The starting design was a 67-residue helical minibinder, modelled with its first helix lying across the strands of a DUF3168 domain-containing protein from Thermoactinomycetaceae. All structures and binding outcomes described here were computed, and none was measured.

Target sequence: MINIKPIVYQALGNNQALISIVGDRIDYLKSSSNDLPRITFFEVNNVDGDYVDDQAQSGRVSVQVSIWCGDATHLTPIIQEVNNTMKEIGFYRTSSVDLYENDTQIYHKALRYSAKFNL

Starting binder sequence: NIDGLSKPEIASIALANYEEVAERFRAGRGKPSPKTLERIIEYLEVAIKVSSKFREFRREIEKIRAA

Here is the predicted structure of the unmutated complex.
């Protein structure tokens, strides 16, 4: 199967406009620091890959990219560059959810992407 | 549970798993195992402490588990 982690990590890290905003704060699954803005990503289809209708071997992959940001006015350019990058590597966005963390006063934008790769 | 993940990170995972399960179930494409659904509910219970929006998501997953 295709290993999505290095593909997404390298693509996001190669977007100069994105890294000018988030720096090196792009991590798989778990953030390395609490500094903002920051991005995490992970593969979604690890829930249970042998669903009856789930064609895990069909090459469909789902990835969530989460953006954490203390200033909502910074979200739009980060979202744009993430979406541009994910589109370039063959993903299309399937959902977008806004969350606000009351405890920390942090905006969280969760972007979900899907792609088909050859089997 | 999940070692080393913060509540926001658990909420992020809970959201992604909720959306995947709910979309597939609404499409008639089945559901994951009861053990996997129970794990997702546990994540959602943590996520509710981050945002009350996750209460609705937990209820939907519970309905799917029972279906």
């Amino acid at each position: 199967m295709i290993n999505i982690k290095p593909i997404v990590y390298q693509a996001l890290g190669n977007n100069q406009a994105l890294i000018s905003i988030v720096g090196d704060r792009i991590d798989y699954l778990k953030s390395s620091s609490n500094d903002l803005p920051r991005i995490t990503f992970f593969e979604v289809n690890n829930v249970d890959g042998d669903y009856v209708d789930d064609q895990a071997q069909s090459g469909r992959v789902s990835v969530q990219v989460s953006i954490w940001c203390g200033d909502a006015t910074h979200l739009t350019p980060i979202i744009q560059e993430v979406n541009n990058t994910m589109k370039e590597i063959g993903f299309y966005r399937t959902s977008s959810v806004d969350l606000y963390e009351n405890d920390t006063q942090i905006y969280h934008k969760a972007l979900r992407y899907s792609a088909k790769f050859n089997l | 549970n999940i070692d080393g993940l913060s509540k926001p990170e658990i909420a992020s995972i809970a959201l992604a798993n909720y959306e995947e399960v709910a979309e597939r179930f609404r499409a008639g494409r089945g559901k994951p195992s009861p053990k996997t659904l129970e794990r997702i509910i546990e994540y959602l219970e943590v996520a509710i402490k981050v945002s009350s929006k996750f209460r609705e998501f937990r209820r939907e997953i519970e309905k799917i588990r029972a279906a």

Along that helix, the binder's Ile13, Leu15 and Ala16 covered a hydrophobic patch formed by target Leu29, Phe42, Val44 and Val97, while its Glu19, Glu20 and Glu23 faced target Arg60 and Arg112. The binder's N-terminal loop rested on target Lys30, and the loop after the first helix met target Val47, Asp48 and Tyr51. Each variant was made from the working design, the best obtained up to that point.

The first mutation, Leu5Phe, replaced a loop leucine that lay against target Lys30. Its predicted effect on affinity was detrimental. The variant could not be placed reliably on the target, so no contacts were available to explain the decline.

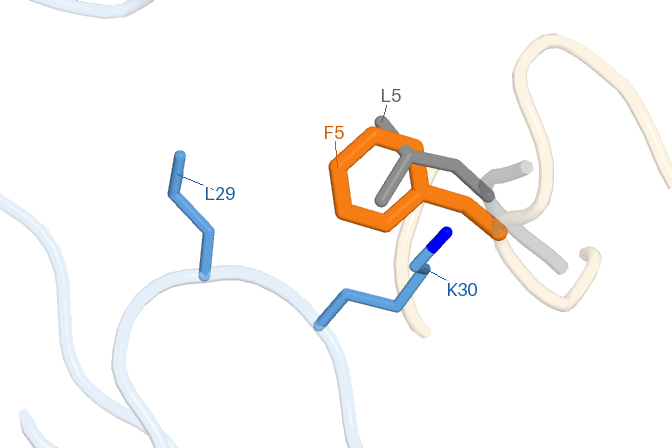
Leu5Phe beside target Leu29 and Lys30, with the old side chain in gray, the new one in orange and target residues in blue. In every panel, a dashed line is a polar contact in that particular model; the text counts only contacts that most of the models share.

Arg24Gln removed an arginine that touched target Tyr51 and paired with target Asp54, close to the like charge of target Arg60. The computed outcome was essentially no change in binding. The glutamine only grazed Arg60, and the binder shifted. Relief of repulsion may have offset the lost salt bridge.

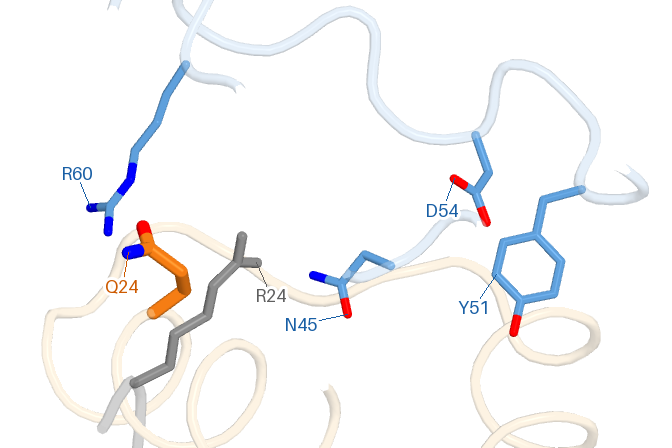
Arg24Gln with target Asn45, Tyr51, Asp54 and Arg60.

In the binder's second helix, Val50Gln altered a residue in marginal contact with target Tyr100 and Glu101. Introducing it was predicted to lower binding. No dependable binding mode emerged, and the valine's faint contacts did not account for the result.

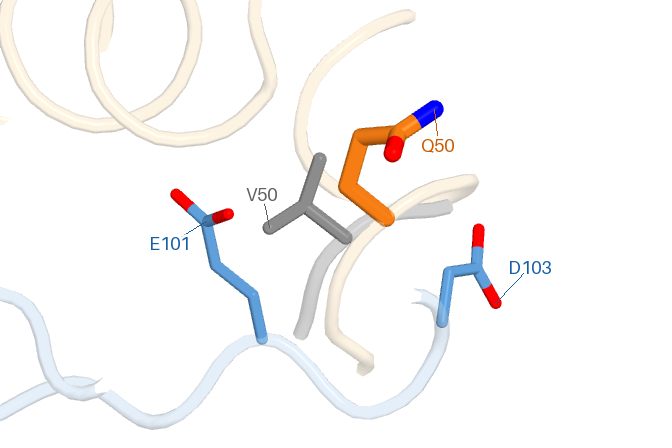
Val50Gln, superimposed on the earlier design's pose, near target Glu101 and Asp103.

Gly4Tyr added a ring where the binder's backbone hydrogen-bonded to target Lys30. This variant was modelled as a weaker binder than the working design. Its placement was uncertain; the loop may have needed the flexibility or small size of glycine.

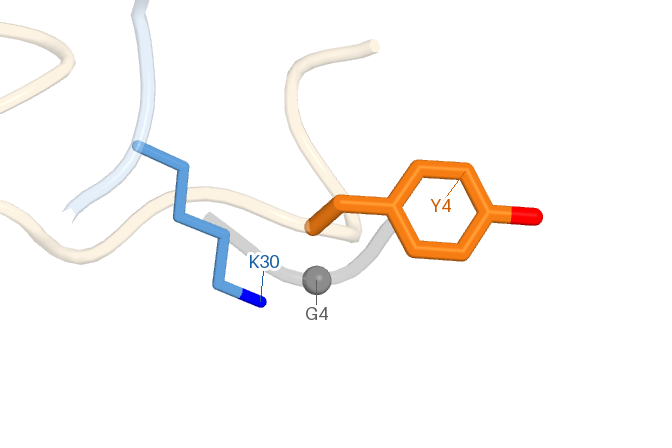
Gly4Tyr beside target Lys30.

Ala16Val enlarged a first-helix residue seated on target Phe42 and Val44. The expected effect on affinity was unfavorable. The complex could not be modelled with confidence, possibly because a branched side chain did not fit where the helix approached the sheet closely.

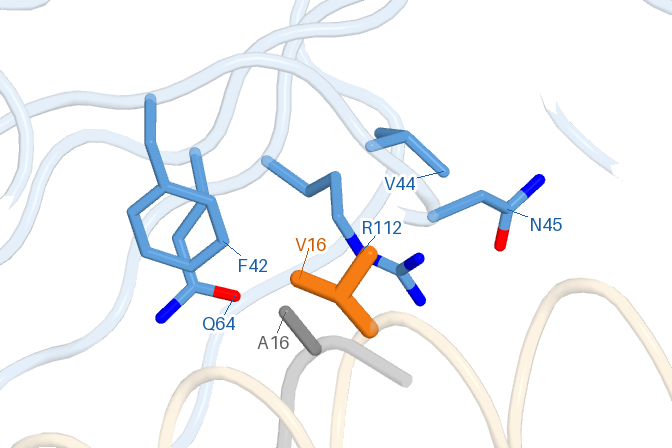
Ala16Val among target Phe42, Val44, Asn45, Gln64 and Arg112.

Arg24Met put a nonpolar chain in place of the arginine that engaged target Tyr51 and Asp54. Predicted binding stayed about the same. In a shifted pose, the methionine merely brushed target Asn45. Together with the glutamine variant, this suggested that the arginine's salt bridge was dispensable.

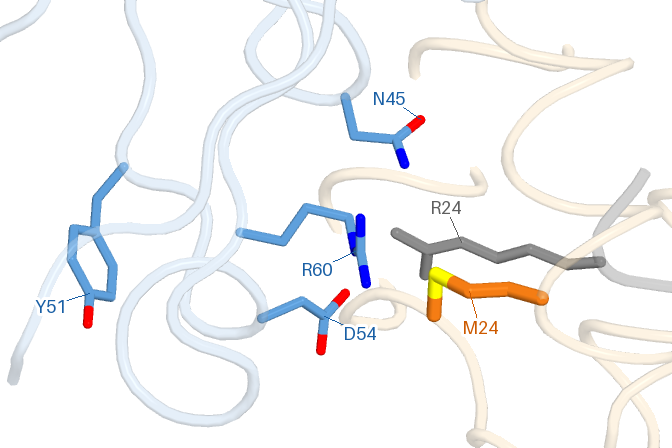
Arg24Met with target Asn45, Tyr51, Asp54 and Arg60.

Pro32Ala changed a loop proline nestled against target Val47, Asp48 and Tyr51. Introducing it was expected to leave binding about intact. The alanine made only glancing contact with target Asp53, but the binder moved and brought its Tyr43 onto target Val47, perhaps in compensation.

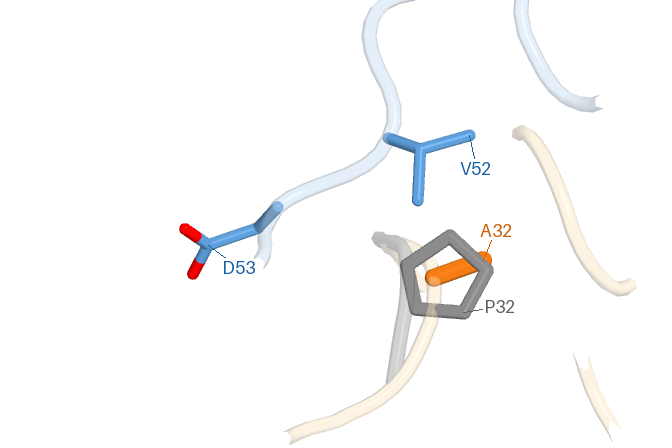
Pro32Ala near target Val52 and Asp53, with the old binder superimposed on the new pose.

Ile13Glu placed a charge where isoleucine had covered target Leu29 and Phe42. The variant was predicted to bind more weakly than the working design. It found no convincing pose, consistent with the cost of stripping water from a carboxylate against a hydrophobic surface.

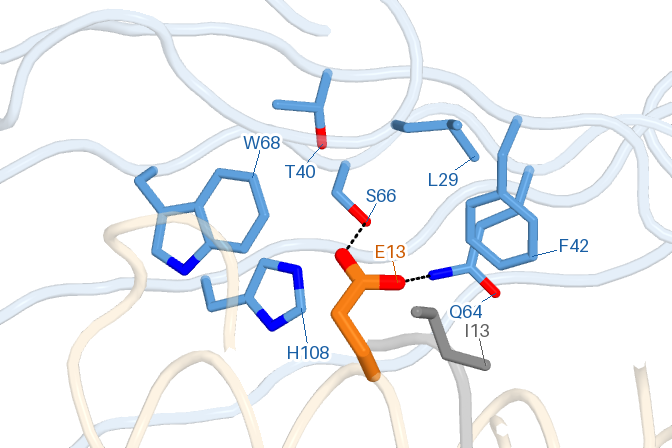
Ile13Glu amid target residues including Leu29, Thr40, Phe42 and Trp68.

Arg29Tyr replaced a loop arginine at the fringe of target Tyr51, Asp53 and Asp54. The computed effect on affinity was beneficial, and this variant became the working design. The tyrosine had no persistent target contact, so the benefit was probably indirect. The binder repositioned, gaining hydrogen bonds from its Asp3 backbone to target Lys30 and from its Asn17 to the backbone of target Asn45, while its Ser12 lost a bond to target Ser66.

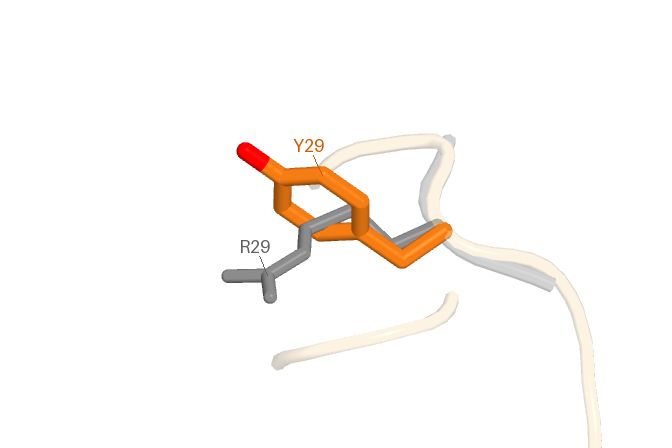
Arg29Tyr, with the old binder superimposed on the new pose and no target residue near enough to draw.

Asn17Gln lengthened the amide side chain that now bonded to the backbone of target Asn45. The predicted outcome was a steep decline in binding. The glutamine lost that bond and scarcely reached target Val47, and binder Glu20 and Thr36 parted from Asn45. The extra methylene probably spoiled the geometry of this pose.

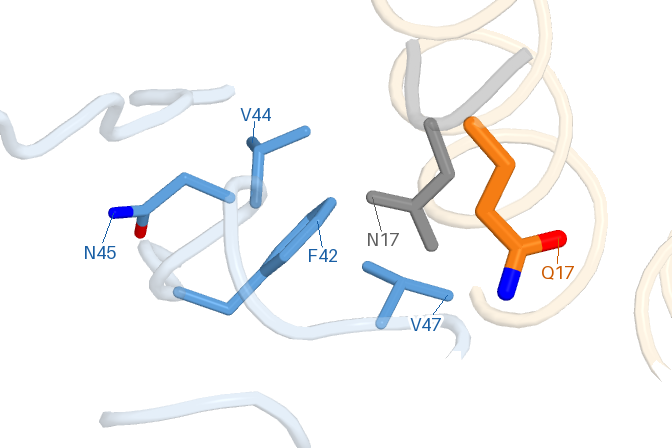
Asn17Gln with target Phe42, Val44, Asn45 and Val47.

Leu5Phe recurred in the Tyr29 background, where the leucine touched target Leu29 and Lys30. Introducing it was computed to lower binding greatly. The ring kept the same partners, but the binder moved, losing the contact of its Glu9 with target Trp68 and the salt bridge of its Glu19 with target Arg112. In both backgrounds, phenylalanine may have been too bulky for this edge of the interface.

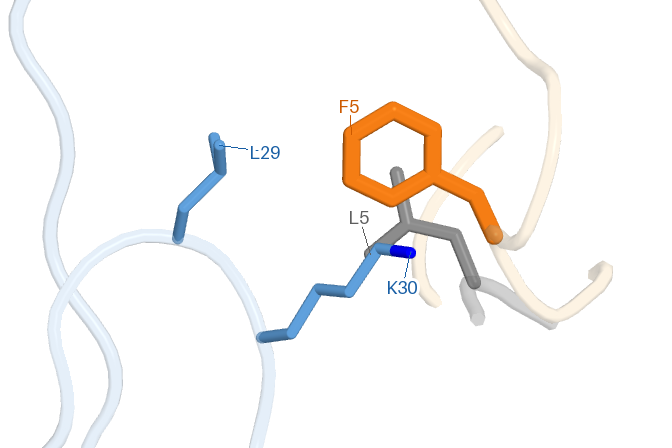
Leu5Phe with target Leu29 and Lys30.

Glu20Asp shortened a residue that lay on target Val44 and Asn45, paired with target Arg60 and hydrogen-bonded to target Ser62. This variant was a weaker predicted binder than the working design. Aspartate kept the salt bridge but bonded to Asn45 instead of Ser62, and binder Ser33 and Thr36 lost their bonds to target Asp54. Reach therefore seemed to matter as well as charge.

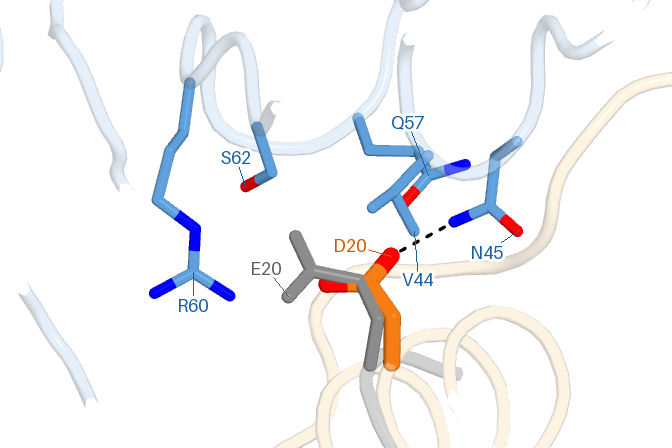
Glu20Asp with target Val44, Asn45, Gln57, Arg60 and Ser62.

Thr36Tyr replaced a second-helix threonine that touched target Asn45 and hydrogen-bonded to target Asp54. The modelled effect on affinity was severely detrimental. The tyrosine spread over target Asn45, Val47, Asp50 and Val52, but the bonds to Asp54 from this position and from binder Ser33 disappeared. The ring apparently gained its wider footprint by displacing the binder.

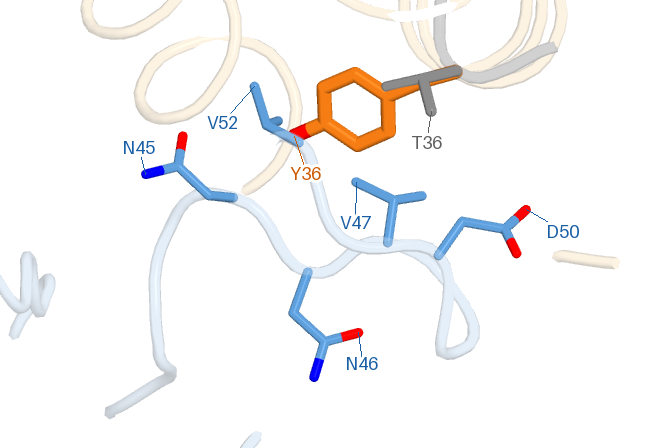
Thr36Tyr near target Asn45, Val47, Asp50 and Val52, with the old binder superimposed on the new pose.

Glu9Lys reversed the charge of a residue resting against target Trp68. The outcome was a large fall in expected binding. No reliable pose was obtained, although repulsion from nearby target Lys30 was a plausible cause.

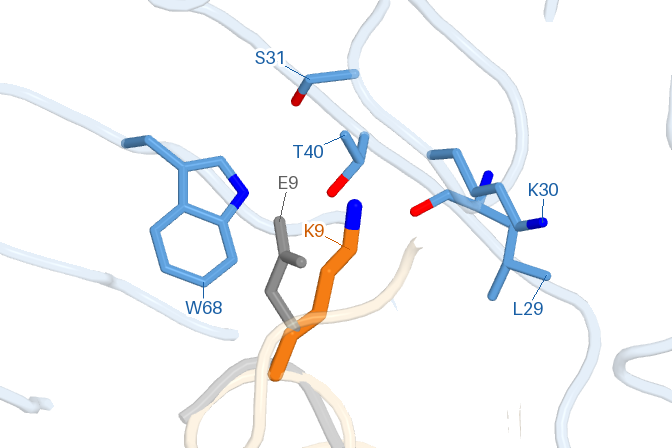
Glu9Lys, superimposed on the earlier design's pose, near target Lys30, Ser31 and Trp68.

Ser12Asp exchanged a serine that hydrogen-bonded to target Gln64 for a carboxylate. Introducing it was predicted to raise binding, and it was carried forward with Arg29Tyr. The aspartate sat against target Phe42 and Trp68 and hydrogen-bonded to target Ser66 and His108, while its backbone bonded to Gln64. These polar partners probably made a charge acceptable among aromatic rings. The pose also shifted, restoring a bond from binder Glu9 to the backbone of target Ser31 and releasing that from binder Asn17 to target Asn45.

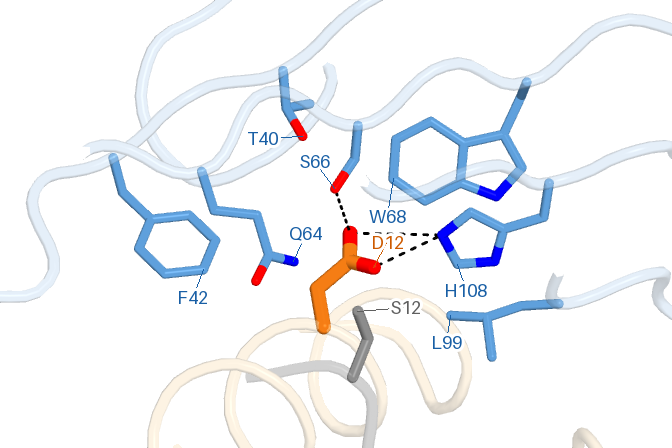
Ser12Asp among target Phe42, Gln64, Ser66, Trp68 and His108.

Pro8Gly removed a first-helix proline that leaned on target Trp68 and Glu101. The variant was modelled as a stronger binder than the working design and replaced it. Glycine hardly touched the target, but binder Lys7 gained a salt bridge with target Asp103, and binder Ile13 moved from target Phe42 to target Leu29. Losing the rigid ring may have let this end of the helix settle more favorably.

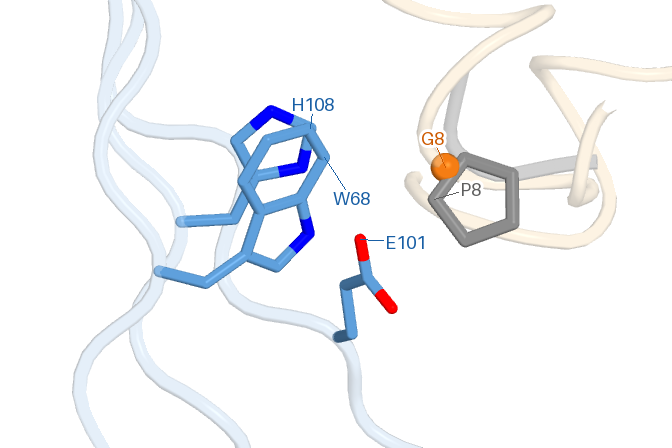
Pro8Gly with target Trp68, Glu101 and His108.

Glu9Tyr replaced the glutamate that now lay against target Lys30 and Trp68 and bonded to the backbone of target Ser31. The predicted effect on affinity was strongly detrimental. Tyrosine preserved these contacts and added a bond to the Ser31 side chain, yet binder Gly4 and Leu5 let go of Lys30. As with Glu9Lys, removing negative charge near that lysine may have been costly.

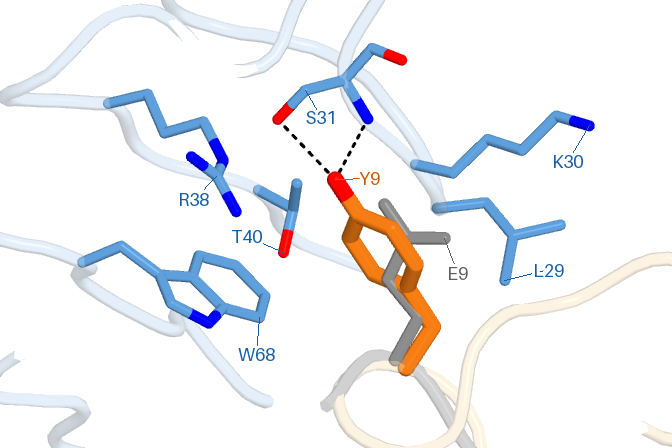
Glu9Tyr with target Leu29, Lys30, Ser31 and Trp68.

Ala16Trp substituted the alanine that sat on target Phe42 and Val44, its backbone bonded to target Arg112. Computed binding declined sharply. The indole lay against target Val44, Asn45 and Arg112, and the shifted binder lost bonds from its Asp12 to target Gln64 and its Glu19 to target Ser95. Like the valine result, this implied little room beyond a methyl group.

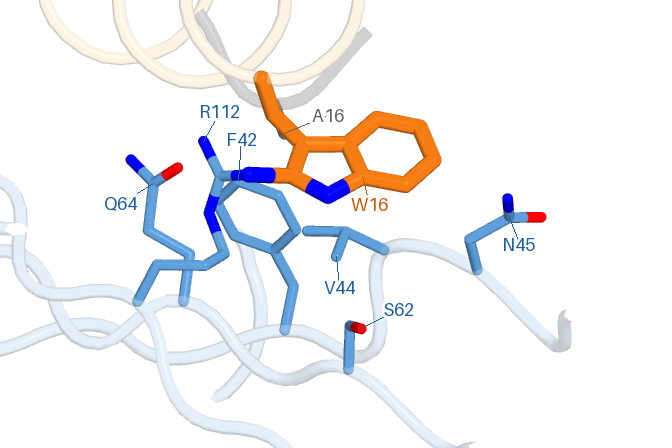
Ala16Trp among target Phe42, Val44, Asn45, Gln64 and Arg112.

Glu23Asp shortened a side chain that formed a salt bridge with target Arg112. Introducing it was predicted to leave binding much as it was, and it was not retained. The aspartate made no lasting target contact, and binder Glu20 lost its hold on target Val44 and Arg60. Binder Glu19 and Glu20 still paired with Arg112, which may have cushioned these losses.

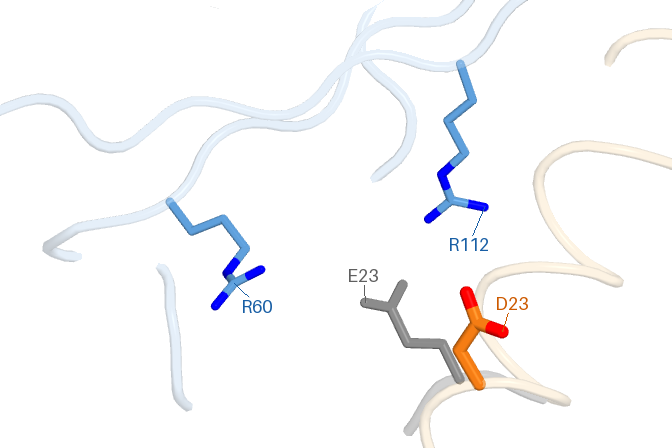
Glu23Asp near target Arg60 and Arg112.

The best design overall was Pro8Gly/Ser12Asp/Arg29Tyr. It was predicted to bind far better than the starting design, and its interface was modelled with confidence.

Final binder sequence: NIDGLSKGEIADIALANYEEVAERFRAGYGKPSPKTLERIIEYLEVAIKVSSKFREFRREIEKIRAA

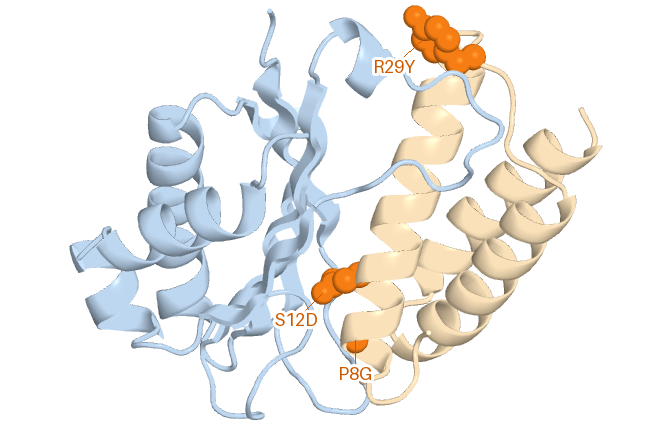
The whole final complex, with the target in pale blue, the binder in pale orange and side chains that differ from the start as orange spheres.

Taken together, the predictions favored a binder whose first helix lay close against the target's sheet. At its center they favored aspartate at position 12, bonded to target Ser66 and His108, a hydrophobic residue at 13 near target Leu29 and Phe42, and alanine at 16 over target Phe42 and Val44. Acidic side chains flanked this core, with glutamate at 9 beside target Lys30 and Trp68, and glutamates at 19 and 20 facing the target's arginines, where position 20 appeared to need its full length. Glycine was preferred to proline at 8, and tyrosine to arginine at 29, both apparently through indirect effects. Binder positions 23, 24 and 32 tolerated the mutations tried.

The predictions disfavored added bulk at binder positions 4, 5, 16 and 36, a longer amide at 17, loss of the acid at 9, a carboxylate at 13 and glutamine at 50. Aromatic side chains at 5, 9 and 36 kept or extended their own contact with the target while interactions elsewhere were lost, so a snug fit with well-placed polar groups appeared to suit this target better than a larger local footprint.